# Fitting a minibinder to an archaeal PIN domain

How do you cover a greasy patch when its surroundings are charged and polar? That is the problem posed by this site on a PIN domain-containing protein from Archaea. Leucines, isoleucines and aromatic rings lie beside a lysine-rich helix, an asparagine-bearing loop and a short strand. Burying carbon is generally favorable, but a polar group stripped of water needs a new partner.

The target sequence is: MSVIGLDTCSIIDIFRGDKSIKKFLINNNEVLSATILSYLELQFGINPDDKDHKEEQKYYDNFFSEILHFRLTDKACKKTSEIHWKLRKKGRKIDQFDCTIAGIFLSNGVNKILTRNTKHFERIDKIRVIRY

The starting design is a 91-residue minibinder: MSEKEIILLILKRKKANLFILYLASNVNPDPEAEKDYFDLMRRVQRAIDRGADDSTLEELRRLYRELEEMRREHRRIIRRSERRRRRRRRR

Predicted complex (target, then binder):
């Protein structure tokens, strides 16, 4: 069973009904997955004191209750470190959240990432980037 | 892993995929089709909750076929909706 990883932007685009990700979803029925780090990233947009955000929070919780999603384990942390230092050896750097998302996916045997931000993941060995 | 356990895992993943397609498409023109969708999703969830020991292989295979059919029907609804939008908004 082939598994595709979603990054945070592709999750947001699903919520927005983005035309491009809709087309991908119509034409592809591979298993979709996420990471806990995307959940964390979405939480930064939630103010717990704002009652308007309560519906948004329920929406995120429902989404993550349905989707296969991976946690930040010791193995994932080590994989993230490997990615970071390999890129740094080449004089390159990627966002810490993107690096960690890739580390989590690779530590779970997921090497395909569906994203709009192809440049962020295409530099990572063993990651196959799928643009939508 | 038993055949029933494998099918239950597939049902869980395909249920999630159909949910995500519904969420992204934001298309719901037919109340009867919407009711059929929610009824199927509830039946699939009940089978997942019951587990392999309390399900028959035939029931699980039937639910899988129903999920695949529902996906095909929803794709048709989306495609019809997209054609109507293009006619009204063509420049």
């Amino acid at each position: 069973m082939s598994v595709i990883g979603l990054d945070t932007c592709s999750i947001i685009d699903i919520f927005r009904g983005d035309k491009s990700i809709k087309k991908f979803l119509i034409n592809n029925n591979e298993v979709l997955s996420a990471t806990i780090l995307s959940y964390l990233e979405l939480q930064f947009g939630i103010n717990p004191d704002d009652k308007d955000h309560k519906e948004e929070q329920k929406y995120y919780d429902n989404f993550f209750s349905e989707i296969l999603h991976f946690r930040l384990t010791d193995k994932a942390c080590k994989k993230t470190s490997e990615i970071h230092w390999k890129l740094r050896k080449k004089g390159r750097k990627i966002d810490q959240f993107d690096c960690t998302i890739a580390g989590i996916f690779l530590s779970n045997g997921v090497n395909k990432i569906l994203t709009r931000n192809t440049k962020h993941f295409e530099r990572i060995d063993k990651i196959r980037v799928i643009r939508y | 892993m038993s055949e029933k356990e494998i099918i239950l895992l597939i049902l869980k993943r395909k249920k999630a995929n159909l949910f995500i397609l519904y969420l992204a498409s934001n298309v719901n023109p037919d109340p009867e089709a919407e009711k059929d969708y929610f009824d199927l999703m509830r039946r699939v969830q009940r089978a997942i909750d019951r587990g392999a020991d309390d399900s028959t292989l035939e029931e699980l295979r039937r639910l899988y076929r129903e999920l695949e059919e529902m996906r095909r029907e929803h794709r048709r609804i989306i495609r019809r909706s997209e054609r109507r939008r293009r006619r009204r908004r063509r420049r």

The binder meets the target mainly through its first and third helices. Each round makes a few substitutions in the parent, the best design so far, and because they arrive together, their individual roles can only be inferred. All structures and outcomes here come from a structure prediction model, not from measurement, and real binding may differ.

## 1. What do A16→G, F19→Y and R75→K do?

They give a better predicted binder, which becomes the parent. On helix 1, Y19 keeps the old ring's contacts with target F63 and E66 and adds N62, while G16 only grazes the surface. On helix 3, K75 holds target I26 as arginine did. Binder K14 and N17 lose contacts with target N29, but N17 settles against target L32, and binder I78 against target K22. The broader packing may outweigh those losses.

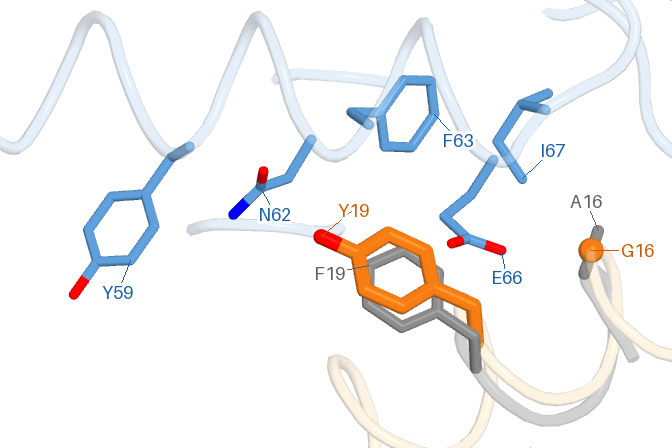
F19→Y and A16→G near target N62, F63, E66 and I67, with old side chains gray, new ones orange and target residues blue. In every panel, a dashed line is a polar contact in that particular model; the text goes by what most predictions agree on, which may be fewer bonds.

## 2. How do N17→Y, R79→M and R85→Q fare?

This variant comes out far behind in the prediction. Binder N17, on helix 1, hydrogen-bonds to the target backbone at E30 and L32; tyrosine bonds to L25 and N28 instead. M79 still rests on target I26, and Q85 only skims the target's lysines. The likeliest cost is the small amide's fit to the backbone, which the new bonds apparently cannot replace.

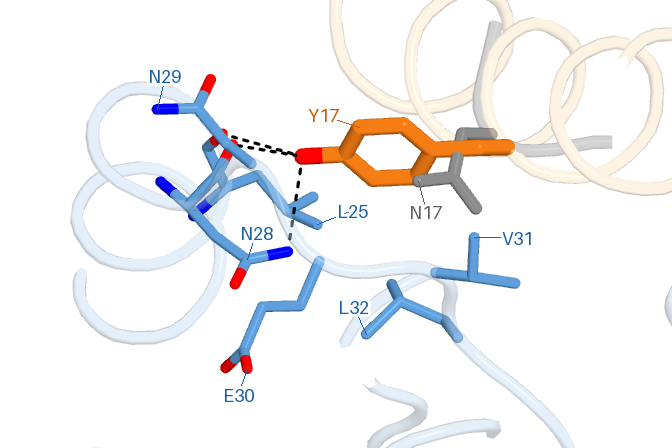
N17→Y beside target L25, N28, E30 and L32.

## 3. What happens with V27→D and E82→L?

The result is a far better predicted binder and the new parent. Position 82, on helix 3, gives up its salt bridge to target K22, and leucine lies against target K19, K22 and K23. In a binder loop, D27 takes over the salt bridge where valine had no lasting contact. Binder Y19 also gains target I67 and a hydrogen bond to the F63 backbone. Lysine has a long hydrocarbon stem beneath its charged tip, and this arrangement plausibly satisfies both parts.

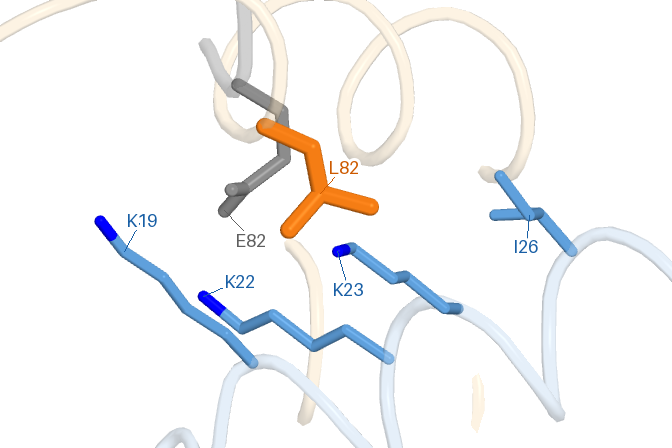
E82→L among target K19, K22, K23 and I26.

## 4. Where do N17→E and I20→L lead?

Together they are predicted to be harmful. Glutamate cannot donate hydrogen bonds as asparagine does, and the links to the target backbone at E30 and L32 disappear. One helical turn along, L20 still meets target I14, F63 and I67 but misses L25 and L32, which isoleucine reached. Either loss could explain the setback.

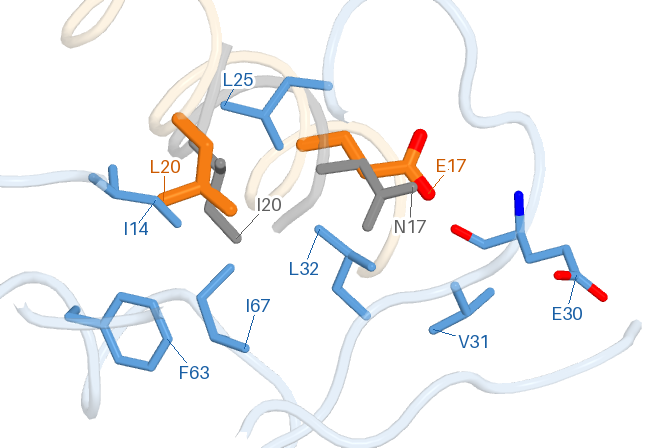
I20→L and N17→E with target I14, L25, E30, L32 and F63.

## 5. What about K14→T and L82→R?

These make a much poorer predicted binder. On helix 1, T14 loses lysine's hydrogen bond to the target N29 backbone. R82 finds no stable partner where leucine lay across target K19, K22 and K23, perhaps because its positive charge is repelled by theirs.

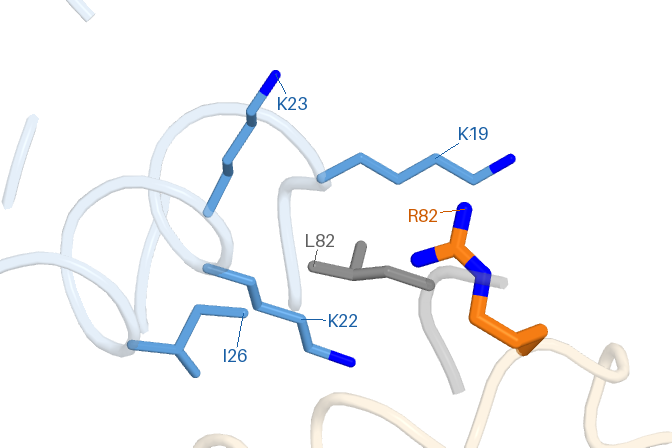
L82→R facing target K19, K22 and K23.

## 6. How do R79→K and L82→A compare with the parent?

The pair comes out far behind in the prediction. Binder K79 retains arginine's contact with target I26, whereas A82 no longer engages the target's lysines. Alanine brings no charge to repel them, which suggests that simply losing leucine's reach is costly.

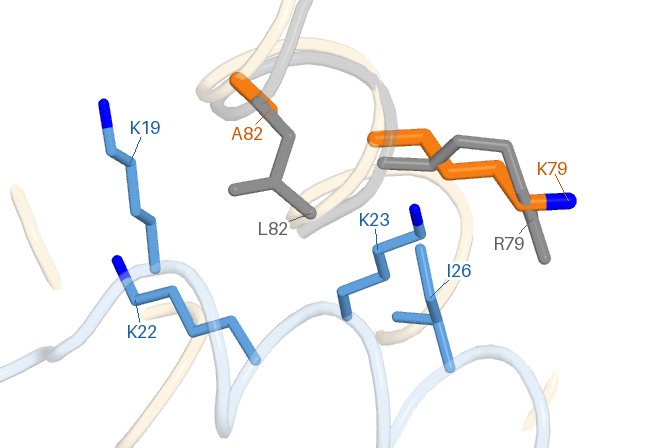
L82→A and R79→K near target K19, K22, K23 and I26.

## 7. What comes of I20→L, I78→L and L82→V?

The variant is a poorer predicted binder. L20 again loses target L25 and L32. On helix 3, L78 preserves the contacts with target K22 and I26, while V82 keeps the lysines and adds I26. Suspicion therefore falls on position 20, where leucine has the same atoms as isoleucine but branches in a different place.

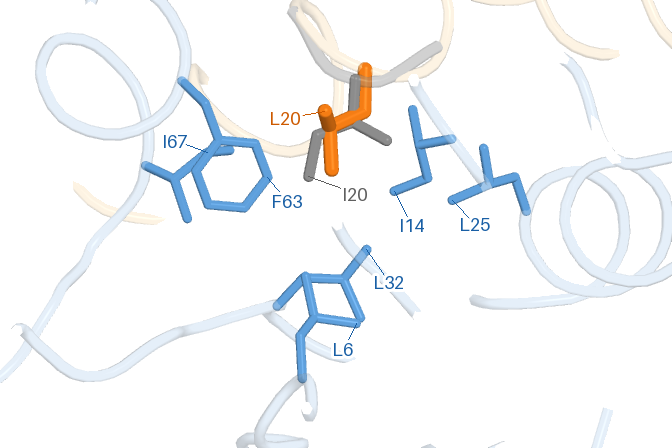
I20→L amid target I14, L25, L32, F63 and I67.

## 8. What is the effect of N17→S, Y19→I and L82→W?

The combination is predicted to be very harmful. The binder cannot be placed reliably, so its new contacts are unknown. In the parent, these positions engage the target's E30 and L32 backbone, its F63 helix and its lysines. Reshaping all of them may leave too little to anchor the complex.

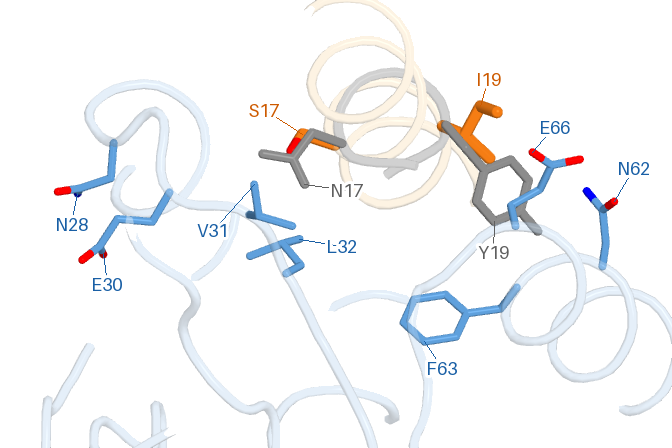
Y19→I and N17→S with target E30, L32, F63 and E66.

## 9. Do R13→A, K14→G and L23→M make a difference?

They are predicted to be harmless but bring no gain, so the parent stays. A13 keeps target V31 while losing M1 and L68, and G14 drops the bond to the target N29 backbone. M23 retains target Y59 but leaves I14 and F15. These contacts, toward the ends of helix 1's binding face, seem dispensable.

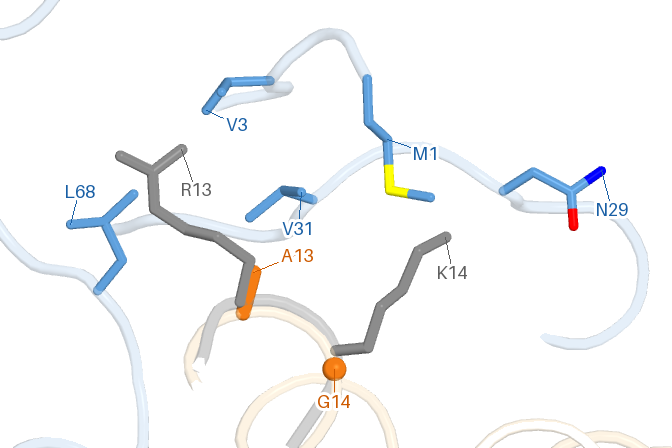
R13→A and K14→G near target M1, N29, V31 and L68.

## 10. How do I10→L, I78→V and L82→Y play out?

A much poorer predicted binder results. L10 still touches target M1, and V78 still meets target K22 and I26. Y82, however, only brushes target K23, giving up leucine's snug position across the lysines. A large, rigid ring appears ill suited to that surface.

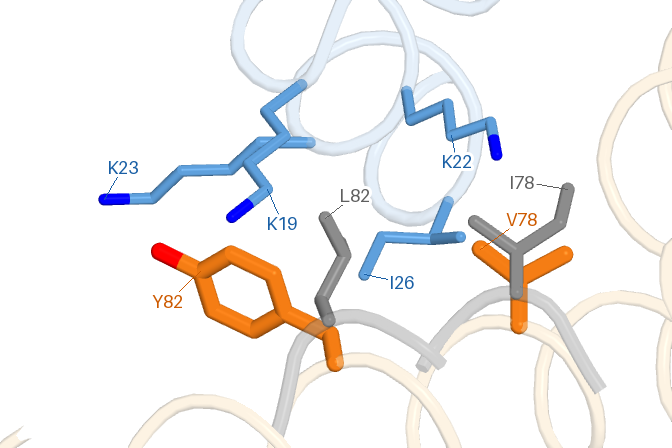
L82→Y and I78→V beside target K19, K22, K23 and I26.

## 11. What follows from Y19→F and L82→D?

In the prediction, this design comes out far behind. F19 preserves the ring's packing but, lacking a hydroxyl, loses the hydrogen bond to the target F63 backbone. D82 forms no lasting contact with the lysines that leucine covered. Opposite charge alone does not seem enough at this position.

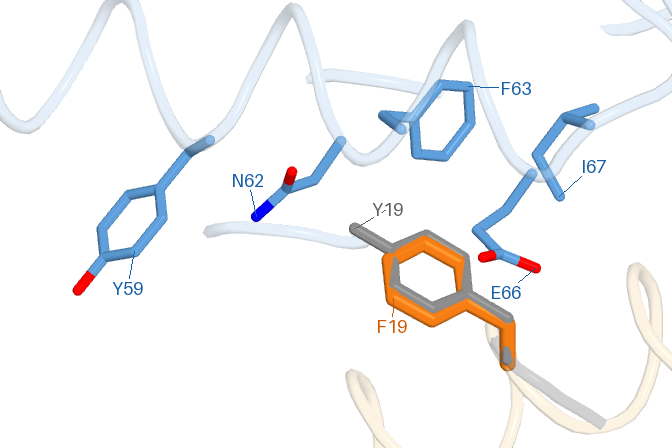
Y19→F against target N62, F63, E66 and I67.

## 12. How does the design respond to N17→M, K75→P and L82→Q?

It becomes a far poorer predicted binder, with no dependable placement on the target. Methionine cannot reproduce N17's hydrogen bonds, and glutamine puts a polar group in leucine's place. Proline removes the side chain that reached target I26, N28 and N29, and may also kink helix 3. Any of these could contribute.

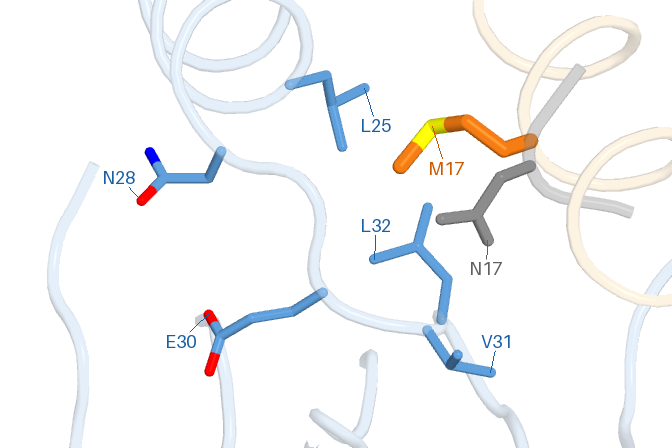
N17→M with target E30, V31 and L32.

## 13. What do R13→L, G16→Y and N17→W change?

This set is predicted to be strongly harmful, and the binder's position is again uncertain. In the parent, R13 lies on target M1, V31 and L68, G16 sits close to target E66 and I67, and N17 fits against the target backbone. Large rings at 16 and 17 may crowd helix 1 off the site.

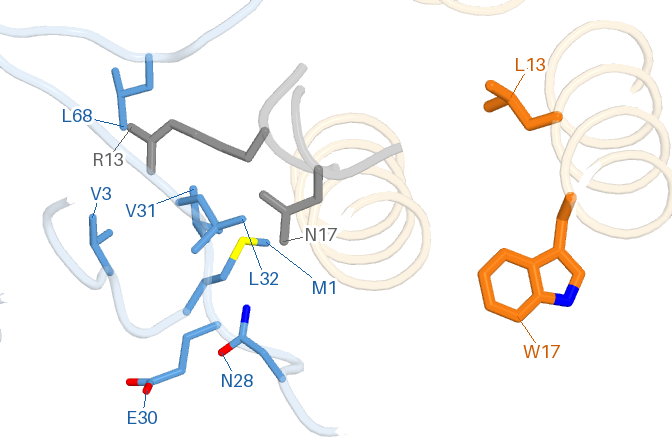
N17→W and R13→L, laid onto the parent's pose, near target M1, E30, V31, L32 and L68.

## 14. Where do R13→H, G16→V and Y19→M land?

They come out far behind in the prediction. H13 loses target L68, and M19 keeps target F63 and E66 but loses N62, I67 and the hydrogen bond. V16 presses on target I67, while the unchanged binder N17 lets go of target E30 and L32. Extra bulk at 16 may be levering its neighbor away.

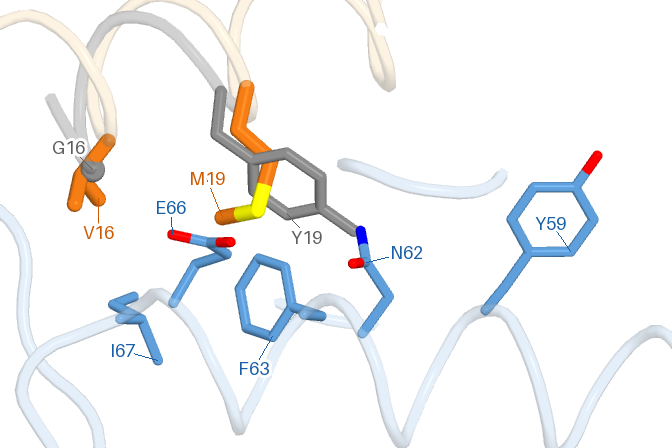
Y19→M and G16→V beside target N62, F63, E66 and I67.

## 15. What happens with I20→M and D27→L?

The pair makes a poorer predicted binder. M20 reaches the same target residues as isoleucine, but L27 cannot form aspartate's salt bridge to target K22. Binder I78 also slips off that lysine, and Y19 loses some contacts. The missing charge pair is a plausible cause, although methionine's flexibility could matter too.

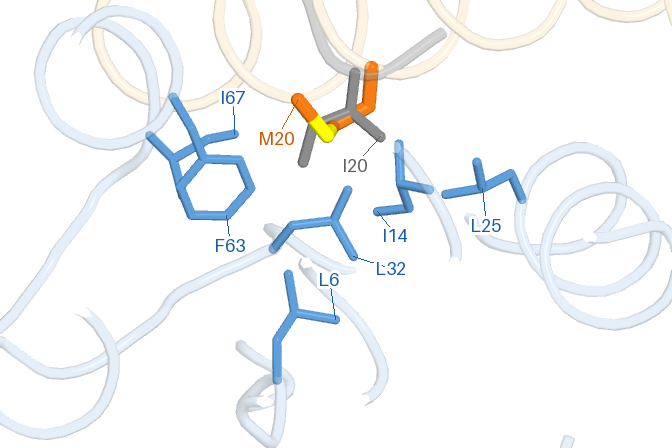
I20→M amid target I14, L25, L32, F63 and I67.

## 16. How do R13→L, N28→D and S55→Y fare?

Together they are predicted to be helpful, and this variant becomes the parent. L13 keeps target V31 and L68, natural partners for a nonpolar side chain, and releases M1. Binder loop positions 28 and 55 make no consistent target contact before or after. Elsewhere, binder L23 gains target F63 and S81 hydrogen-bonds to target K22, while N17 packs less against target L32. These shifts do not clearly explain the gain.

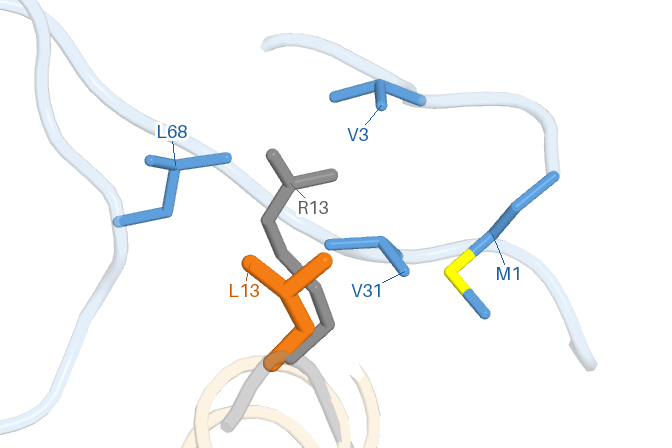
R13→L near target M1, V3, V31 and L68.

## 17. What about S81→G and R85→E?

The prediction puts them about level with the parent, which is kept. G81, on helix 3, loses serine's hydrogen bond to target K22, and loop position 85 stays unengaged with either charge. That bond seems to add little, perhaps because water can replace it.

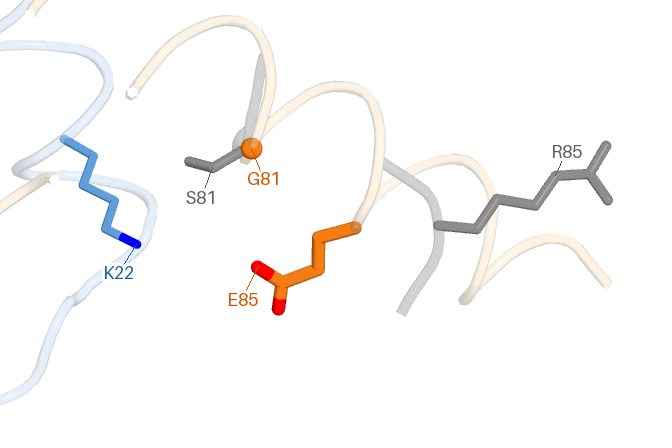
R85→E and S81→G with target K22.

## 18. What do R79→D, R85→E and R86→A do?

Predicted binding is about the same, so they are not carried forward. D79 touches target I26 as arginine did, E85 grazes target K19, and position 86 remains out of contact. Binder S81 loses its bond to target K22. Making this stretch less positive offers no evident advantage, despite the lysines nearby.

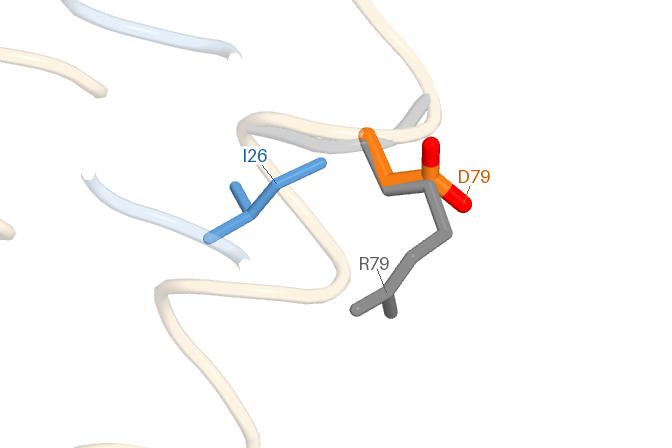
R79→D beside target I26.

## What does this target want from a binder?

The best design comes from round 16 and is a far better predicted binder than the start. It carries R13→L, A16→G, F19→Y, V27→D, N28→D, S55→Y, R75→K and E82→L.

Its sequence is: MSEKEIILLILKLKKGNLYILYLASNDDPDPEAEKDYFDLMRRVQRAIDRGADDYTLEELRRLYRELEEMRREHKRIIRRSLRRRRRRRRR

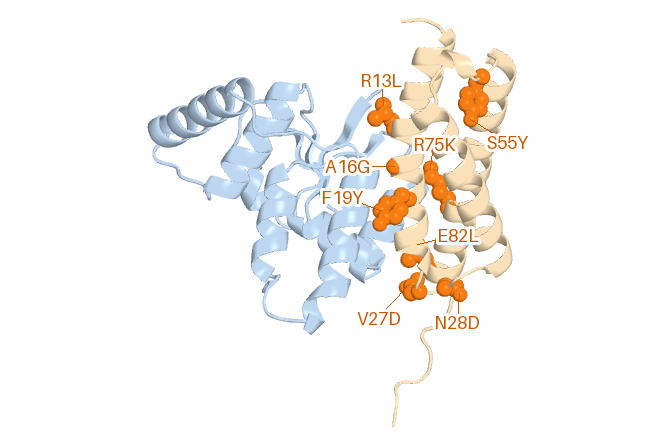
The final complex, with the target pale blue, the binder pale orange and side chains that differ from the start as orange spheres.

On binder helix 1, the predictions favor asparagine at 17 to hydrogen-bond with the target backbone at E30 and L32, an aromatic ring at 19 to lie along the target's F63 helix, and isoleucine at 20 to span target I14, L25, L32, F63 and I67. Position 16 seems best kept small, while leucine at 13 suits target V31 and L68.

Around the target's lysines, the predictions favor a division of labor: a medium-sized aliphatic side chain at binder position 82, preferably leucine, covers K19, K22 and K23, while aspartate at binder position 27 pairs with K22. Binder K75 and I78 support this face by packing against target I26.

The changes to avoid, judging from the combinations modelled, are replacing binder N17, adding bulk at 16, removing the ring at 19, using leucine at 20, dropping the acid at 27, and making 82 tiny, polar, charged or aromatic. Binder positions 13, 14, 23, 79, 81, 85 and 86 appear to leave more room for variation.